# Editing a nanobody against chorismate mutase

Target, a gammaproteobacterial chorismate mutase: MTSENPLLALRDKISALDEELLVLLAKRRALAIEVGQAKLLSHRPVRDIDRERALLDRLIHLGKAHHLDAHYITRLFQLIIEDSVLTQQALLQQHLNNTPPSFGTHCVSWAERLLFSSRGAPVCRTSF

Starting nanobody (VHH, 118 residues): QVQLVESGGGLVQAGGSLRLSCVVSGSISNYYAMGWYRQAPGKQRELVAAISKEGNTGYVDSVKGRFTISKDNAKKTVYLQMNSLKPEDTADYFCNLVLDNGVIRFVWGQGTQVTVSS

Folding the sequences together gives this model.
Amino acid sequence: MTSENPLLALRDKISALDEELLVLLAKRRALAIEVGQAKLLSHRPVRDIDRERALLDRLIHLGKAHHLDAHYITRLFQLIIEDSVLTQQALLQQHLNNTPPSFGTHCVSWAERLLFSSRGAPVCRTSF
Amino acid sequence: QVQLVESGGGLVQAGGSLRLSCVVSGSISNYYAMGWYRQAPGKQRELVAAISKEGNTGYVDSVKGRFTISKDNAKKTVYLQMNSLKPEDTADYFCNLVLDNGVIRFVWGQGTQVTVSS
């Protein structure tokens, strides 16, 4: 039996790591759904620019400890955070599409406000 | 296809308890969470409690400490234990499943009525 080419062994290791990265990204997206549901339960908006900035700053700091430069971490996690925001927006849109206003006068729910990252008071309107 | 069937609703006096059950039939491979919504007459349907695939739970403030969501994966069942019931808890209660088949989608049960008399 001939020994394997060292390049093929390294490619196999890279492929294994890539699969682990995909598993972690999928788990992170599942947590974004949990966060979205928590926001529904607490009537908080999806977009929180201050929180997103603070998260990114923390990730840059952590990345430095692992010898990953700030530019790399910024580009990577901007994509990952945007995916989380889009996922939460899709969840909240499904919530809004499946909870139509009843006939008569009603207040606009906090969920309708969450899609636009606003901390406004509920707005009452007549629905027909 | 996935179907949700609720049971356990009924008439109960204030201060009483009910346990709602939601049985999932069919195959679910890519789901994120399950939950309970409720809809009182003339009001919008609201999320009351949610449980993630991993068992993390969340509740709306008005039911915290009184309602408990749980699941039994072997029975493919989600429960809502409702204690210290109040007349304002009177509503249709709907089981909900959040799944991903390329797009985030909700699956709903038909609902079960809970009526709390004073």

The site is mostly helical, taking in target residues from Arg29 to Leu41 and from Thr87 to Asn98, plus the loop that follows. The starting nanobody meets the first stretch with CDR1, CDR2 and framework Leu47, and the second with CDR3 and framework Tyr37 and Trp108. Numbering is sequential along each chain and follows no antibody scheme.

All structures and outcomes here come from computation, and none from an assay. Each step edits the working design, the best so far, and is compared with it.

## 1. p.Val98Trp

Predicted affinity falls with p.Val98Trp. The binder's Val98, in CDR3, rests against target Leu91, a compact pairing of aliphatic side chains. With tryptophan the complex cannot be placed reliably, so its new contacts are unknown. The indole may be too large for the space, and valine stays.

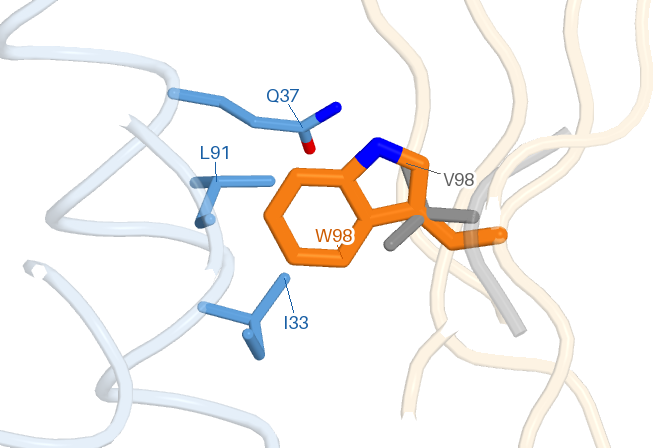
Binder p.Val98Trp overlaid on the earlier pose near target Ile33, Gln37 and Leu91, with the old side chain gray, the new one orange and target residues blue. Each close-up shows one of several predicted models, with close polar atoms joined by dashes; the text counts only contacts that most of the models share.

## 2. p.Phe106Trp

The edit p.Phe106Trp is expected to hurt. In CDR3, the binder's Phe106 lies across target Leu91, Gln94 and His95. Tryptophan is also aromatic, but it is larger and adds a polar NH, and the variant has no dependable pose. Aromatic character alone seems insufficient here, and the edit is dropped.

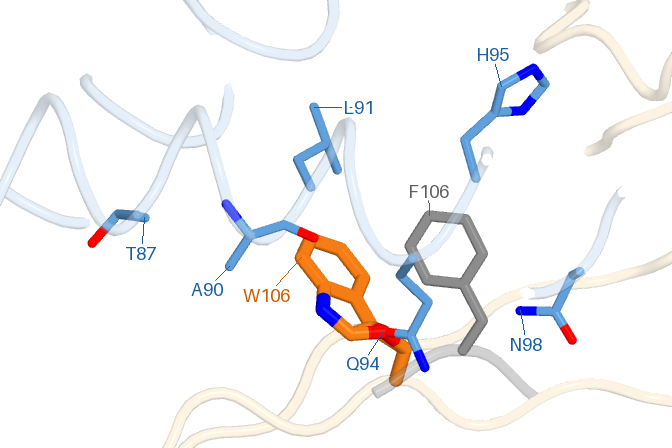
Binder p.Phe106Trp with target Thr87, Ala90, Leu91, Gln94, His95 and Asn98.

## 3. p.Tyr32Pro

The CDR1 edit p.Tyr32Pro is predicted to be advantageous. Proline touches target Ala30 and Ile33, just as tyrosine does. The gains appear in the binder's CDR3, where Asp100 now reaches target Ile33 and Ile104 reaches target Thr87. A small, rigid, nonpolar ring suits an alanine and isoleucine surface, and removing the bulky phenol may let CDR3 settle closer. Pro32 enters the working design.

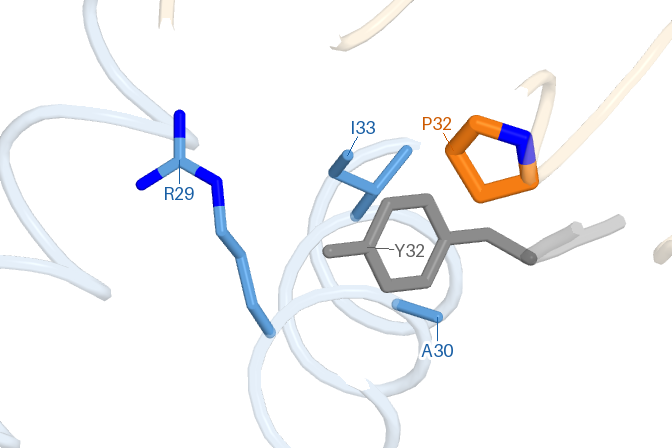
Binder p.Tyr32Pro beside target Arg29, Ala30 and Ile33.

## 4. p.Phe106Ile

With p.Phe106Ile, predicted affinity falls. In the working design, binder Phe106 covers target Leu91, Gln94 and His95, and its backbone hydrogen-bonds to that Gln94. Isoleucine remains hydrophobic but replaces the flat ring with a shorter, branched shape, and no trustworthy pose emerges. Together with step 2, this suggests that shape matters at this position. Phenylalanine is kept.

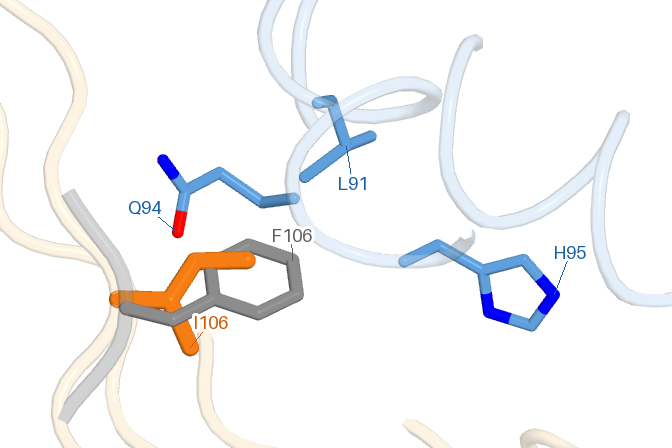
Binder p.Phe106Ile overlaid on the earlier pose, with target Leu91, Gln94 and His95.

## 5. p.Asp100Thr

The CDR3 edit p.Asp100Thr is predicted to be damaging. Binder Asp100 forms a salt bridge with target Arg29 and touches target Ile33. Neutral threonine keeps only the Ile33 contact. Hydrogen bonds also disappear between binder Asn56 and target Glu34, and between the backbone of binder Phe106 and target Gln94, although binder Gln44 gains contact with target Thr99. With changes this widespread, the cost cannot be assigned to the salt bridge alone. Aspartate remains.

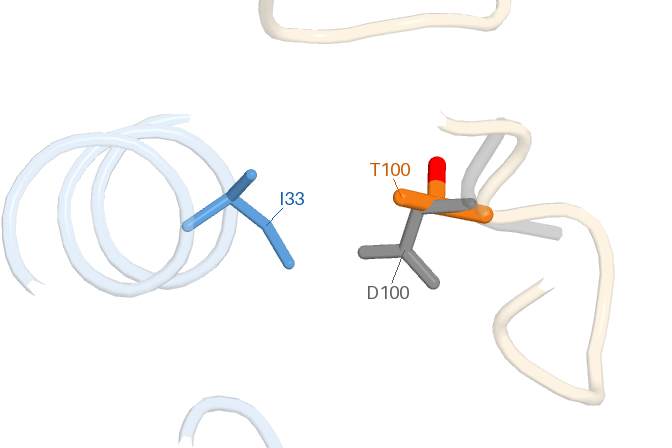
Binder p.Asp100Thr near target Ile33, with the old binder overlaid on the new pose.

## 6. p.Phe106His

Predicted affinity falls sharply with p.Phe106His. Histidine offers a flat ring to target Leu91, Gln94 and His95, but a smaller and more polar one, and the complex again has no reliable arrangement. Since larger, branched and polar replacements all fare worse, this patch appears to prefer the size and nonpolar face of the binder's Phe106, which stays.

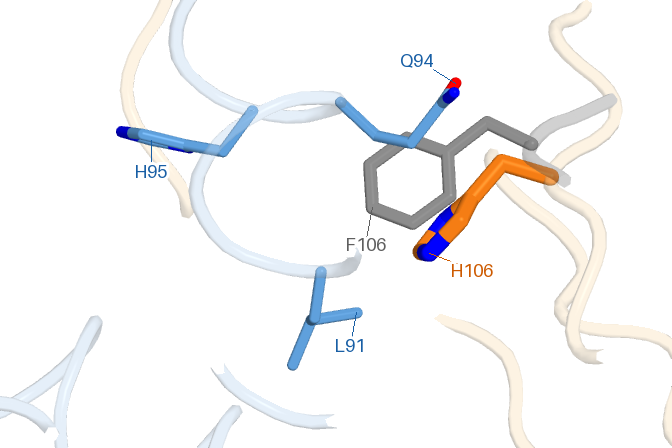
Binder p.Phe106His overlaid on the earlier pose, facing target Leu91, Gln94 and His95.

## 7. p.Pro32Tyr + p.Ile104Leu

Together, p.Pro32Tyr + p.Ile104Leu are expected to hurt. The restored binder Tyr32 touches target Arg29 as well as Ala30 and Ile33. In CDR3, Ile104 spans target Ile33, Thr87, Ala90 and Leu91, whereas leucine holds only Ile33 and Thr87.

The binder also shifts. Its Tyr37 loses both packing and a hydrogen bond with target His95, and its Asp100 leaves target Ile33, while its Gln39 gains a hydrogen bond to the backbone of target Asn98. Step 3 already favors proline over tyrosine, so leucine's share of the loss is uncertain. Neither edit is carried forward.

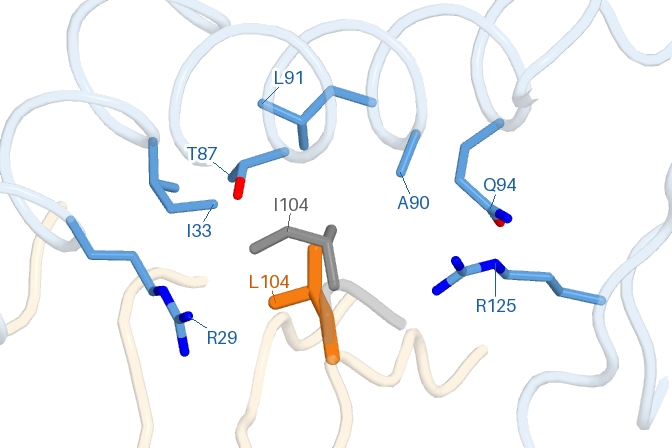
Binder p.Ile104Leu among target Arg29, Ile33, Thr87, Ala90, Leu91, Gln94 and Arg125.

## 8. p.Asn56Arg

Predicted affinity rises with p.Asn56Arg. The binder's Asn56, in CDR2, touches and hydrogen-bonds to target Glu34. Arginine forms a salt bridge with that glutamate, and the pose shifts. Binder Glu54 also lies near target Glu34, so a positive charge plausibly helps both by pairing with the acid and by easing repulsion. The working design now carries Pro32 and Arg56.

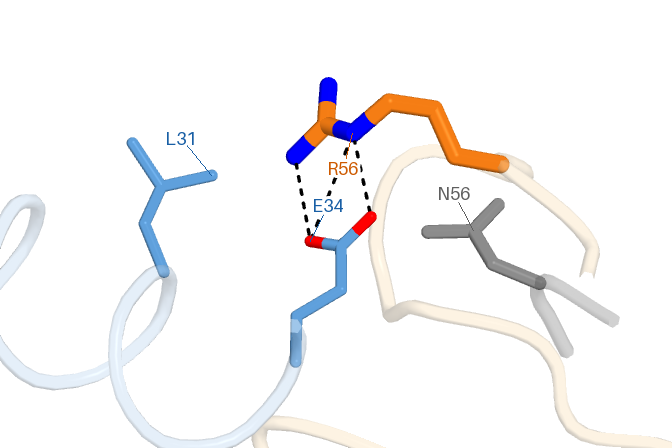
Binder p.Asn56Arg with target Leu31 and Glu34.

## 9. p.Ala50Leu

The CDR2 edit p.Ala50Leu is predicted to be damaging. Binder Ala50 sits against target Gln37, and leucine keeps that contact while extending to target Leu41. Added hydrophobic contact would ordinarily seem useful, so the contacts do not explain the loss. Crowding against the helix is one possibility. The working design is unchanged.

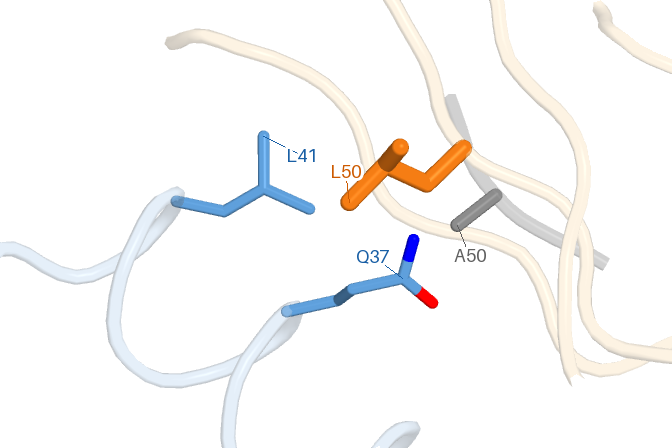
Binder p.Ala50Leu next to target Gln37 and Leu41.

## 10. p.Ser52Asp

The edit p.Ser52Asp is expected to hurt badly. Ser52, in the binder's CDR2, lies directly against target Glu34, and the aspartate variant cannot be positioned with confidence. A likely cause is repulsion from another carboxylate beside that glutamate, which agrees with the benefit of positive charge in step 8. Serine is retained.

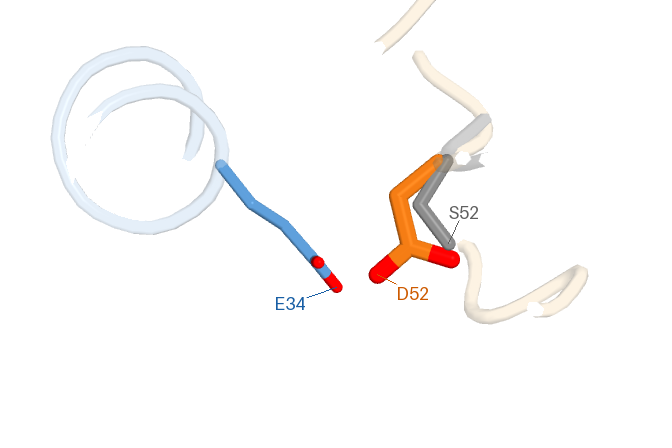
Binder p.Ser52Asp overlaid on the earlier pose beside target Glu34.

## 11. p.Asp100Leu

The edit p.Asp100Leu is predicted to be tolerated, with no clear change. Leucine gives up the salt bridge to target Arg29 and the contact with target Ile33, and instead lies against Arg29. Binder Ile104 gains contact with target Gln94, while binder Phe106 loses its backbone hydrogen bond to that residue.

The salt bridge therefore looks replaceable. Aspartate and leucine both engage the target's arginine, which threonine in step 5 does not, and this may account for the difference. With nothing gained, Asp100 stays.

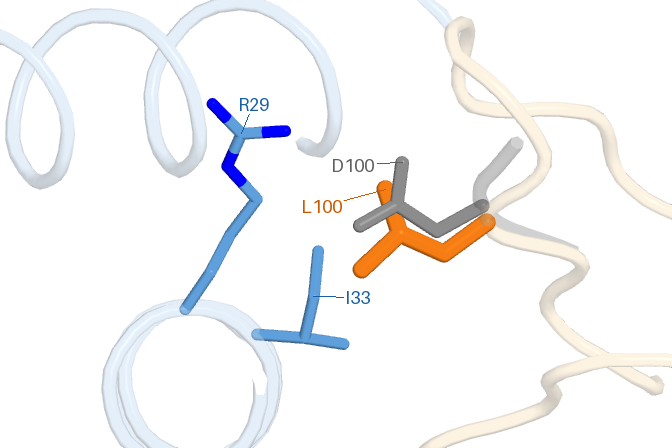
Binder p.Asp100Leu with target Arg29 and Ile33.

## 12. p.Pro32Glu + p.Tyr59Leu

Predicted affinity falls steeply with p.Pro32Glu + p.Tyr59Leu. Binder Pro32 rests on target Ala30 and Ile33, while binder Tyr59, in CDR2, only grazes target Leu41. The variant yields no dependable pose. Glutamate would bring charge to a nonpolar patch, and losing the tyrosine might disturb CDR2, but the effects cannot be separated. Both edits are discarded.

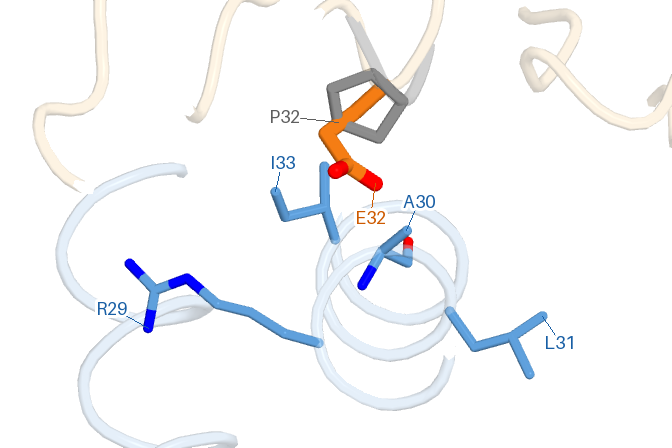
Binder p.Pro32Glu overlaid on the earlier pose near target Arg29, Ala30, Leu31 and Ile33.

## 13. p.Met34Gln

The CDR1 edit p.Met34Gln leaves predicted affinity about level. Methionine and glutamine at binder position 34 each make only marginal contact with target Gln37. This side chain usually points into a nanobody's core, which may explain why its polarity matters little at the interface. Met34 is kept.

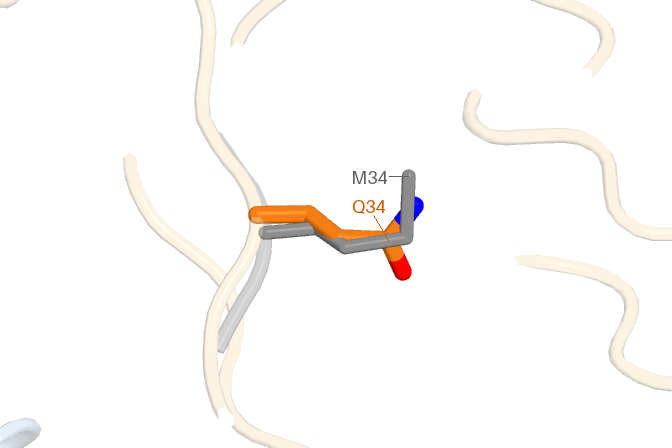
Binder p.Met34Gln, with no target residue close enough to be drawn.

## 14. p.Ala33Val + p.Ala50Gly

The pair p.Ala33Val + p.Ala50Gly is expected to help. In the binder's CDR1, Ala33 hardly reaches target Gln37, whereas valine packs against both Gln37 and target Glu34. At binder position 50, glycine exchanges alanine's contact with target Gln37 for a glancing approach to Gln37 and Leu41.

The backbone of binder Met34 now hydrogen-bonds to target Gln37, and binder Val60 meets target Leu41. Filling one gap while trimming a nearby side chain may seat the helix more closely, consistent with step 9, though neither edit is tested alone. Both join the working design.

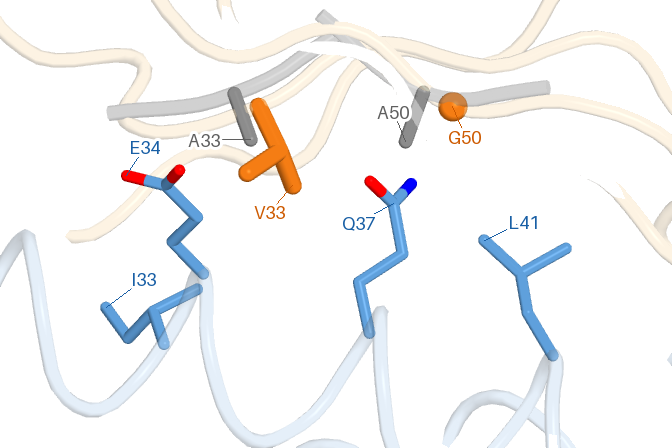
Binder p.Ala33Val + p.Ala50Gly with target Ile33, Glu34, Gln37 and Leu41.

## 15. p.Gly35Arg

The edit p.Gly35Arg is predicted to be severely damaging. Binder Gly35, at the end of CDR1, only brushes target Gln37, and with arginine no reliable pose is found. There is probably little room for a long, charged side chain, so light contact need not mean free space. Glycine stays.

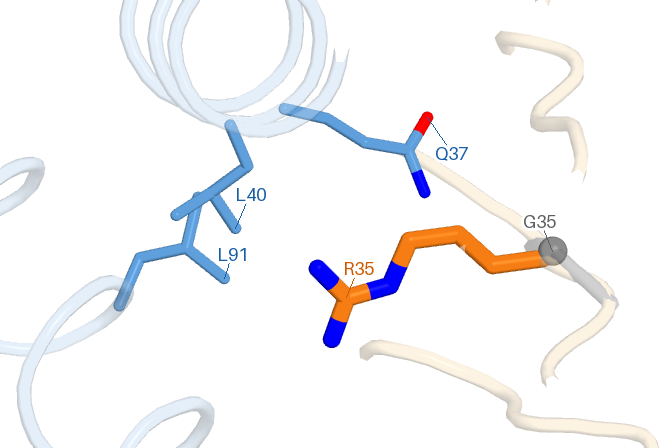
Binder p.Gly35Arg overlaid on the earlier pose near target Gln37, Leu40 and Leu91.

## The final design

The best design overall comes from step 14 and carries p.Tyr32Pro + p.Ala33Val + p.Ala50Gly + p.Asn56Arg. Its predicted affinity is far above that of the start, and its modelled interface is moderately confident.

Final sequence: QVQLVESGGGLVQAGGSLRLSCVVSGSISNYPVMGWYRQAPGKQRELVAGISKEGRTGYVDSVKGRFTISKDNAKKTVYLQMNSLKPEDTADYFCNLVLDNGVIRFVWGQGTQVTVSS

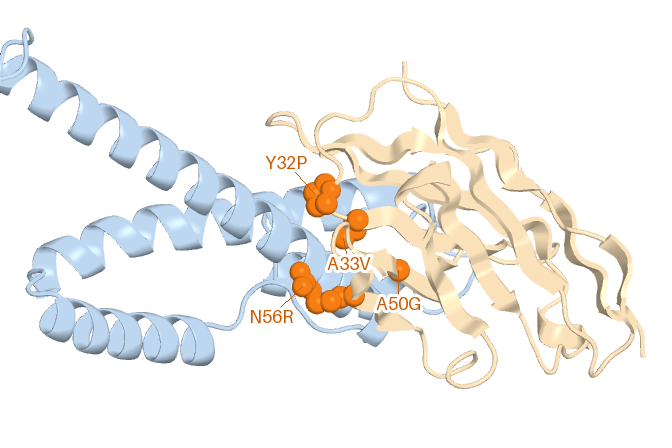
The whole final complex, with the target pale blue, the binder pale orange and side chains that differ from the start as orange spheres.

## What this target wants

On the helical stretch around target Leu91, the predictions favor keeping the binder's hydrophobic CDR3 residues: compact Val98, Ile104 and especially Phe106, which outperforms every replacement tried. Framework Tyr37 and Trp108 add hydrogen bonds to target His95 and Asn98, and Leu47 covers target Leu40 and Leu41, although these binder positions are untested.

On the other stretch, they favor binder Pro32 against target Ala30 and Ile33, and Val33 paired with Gly50 around target Gln37. Target Glu34 is best served by positive Arg56 and small, neutral Ser52 on the binder. Target Arg29 accepts either aspartate or leucine at binder position 100, while threonine does worse.

The predictions argue against adding negative charge beside target Glu34, and against bulky side chains at binder positions 35, 50 and 98. Overall, they favor close fit and complementary charge over added size.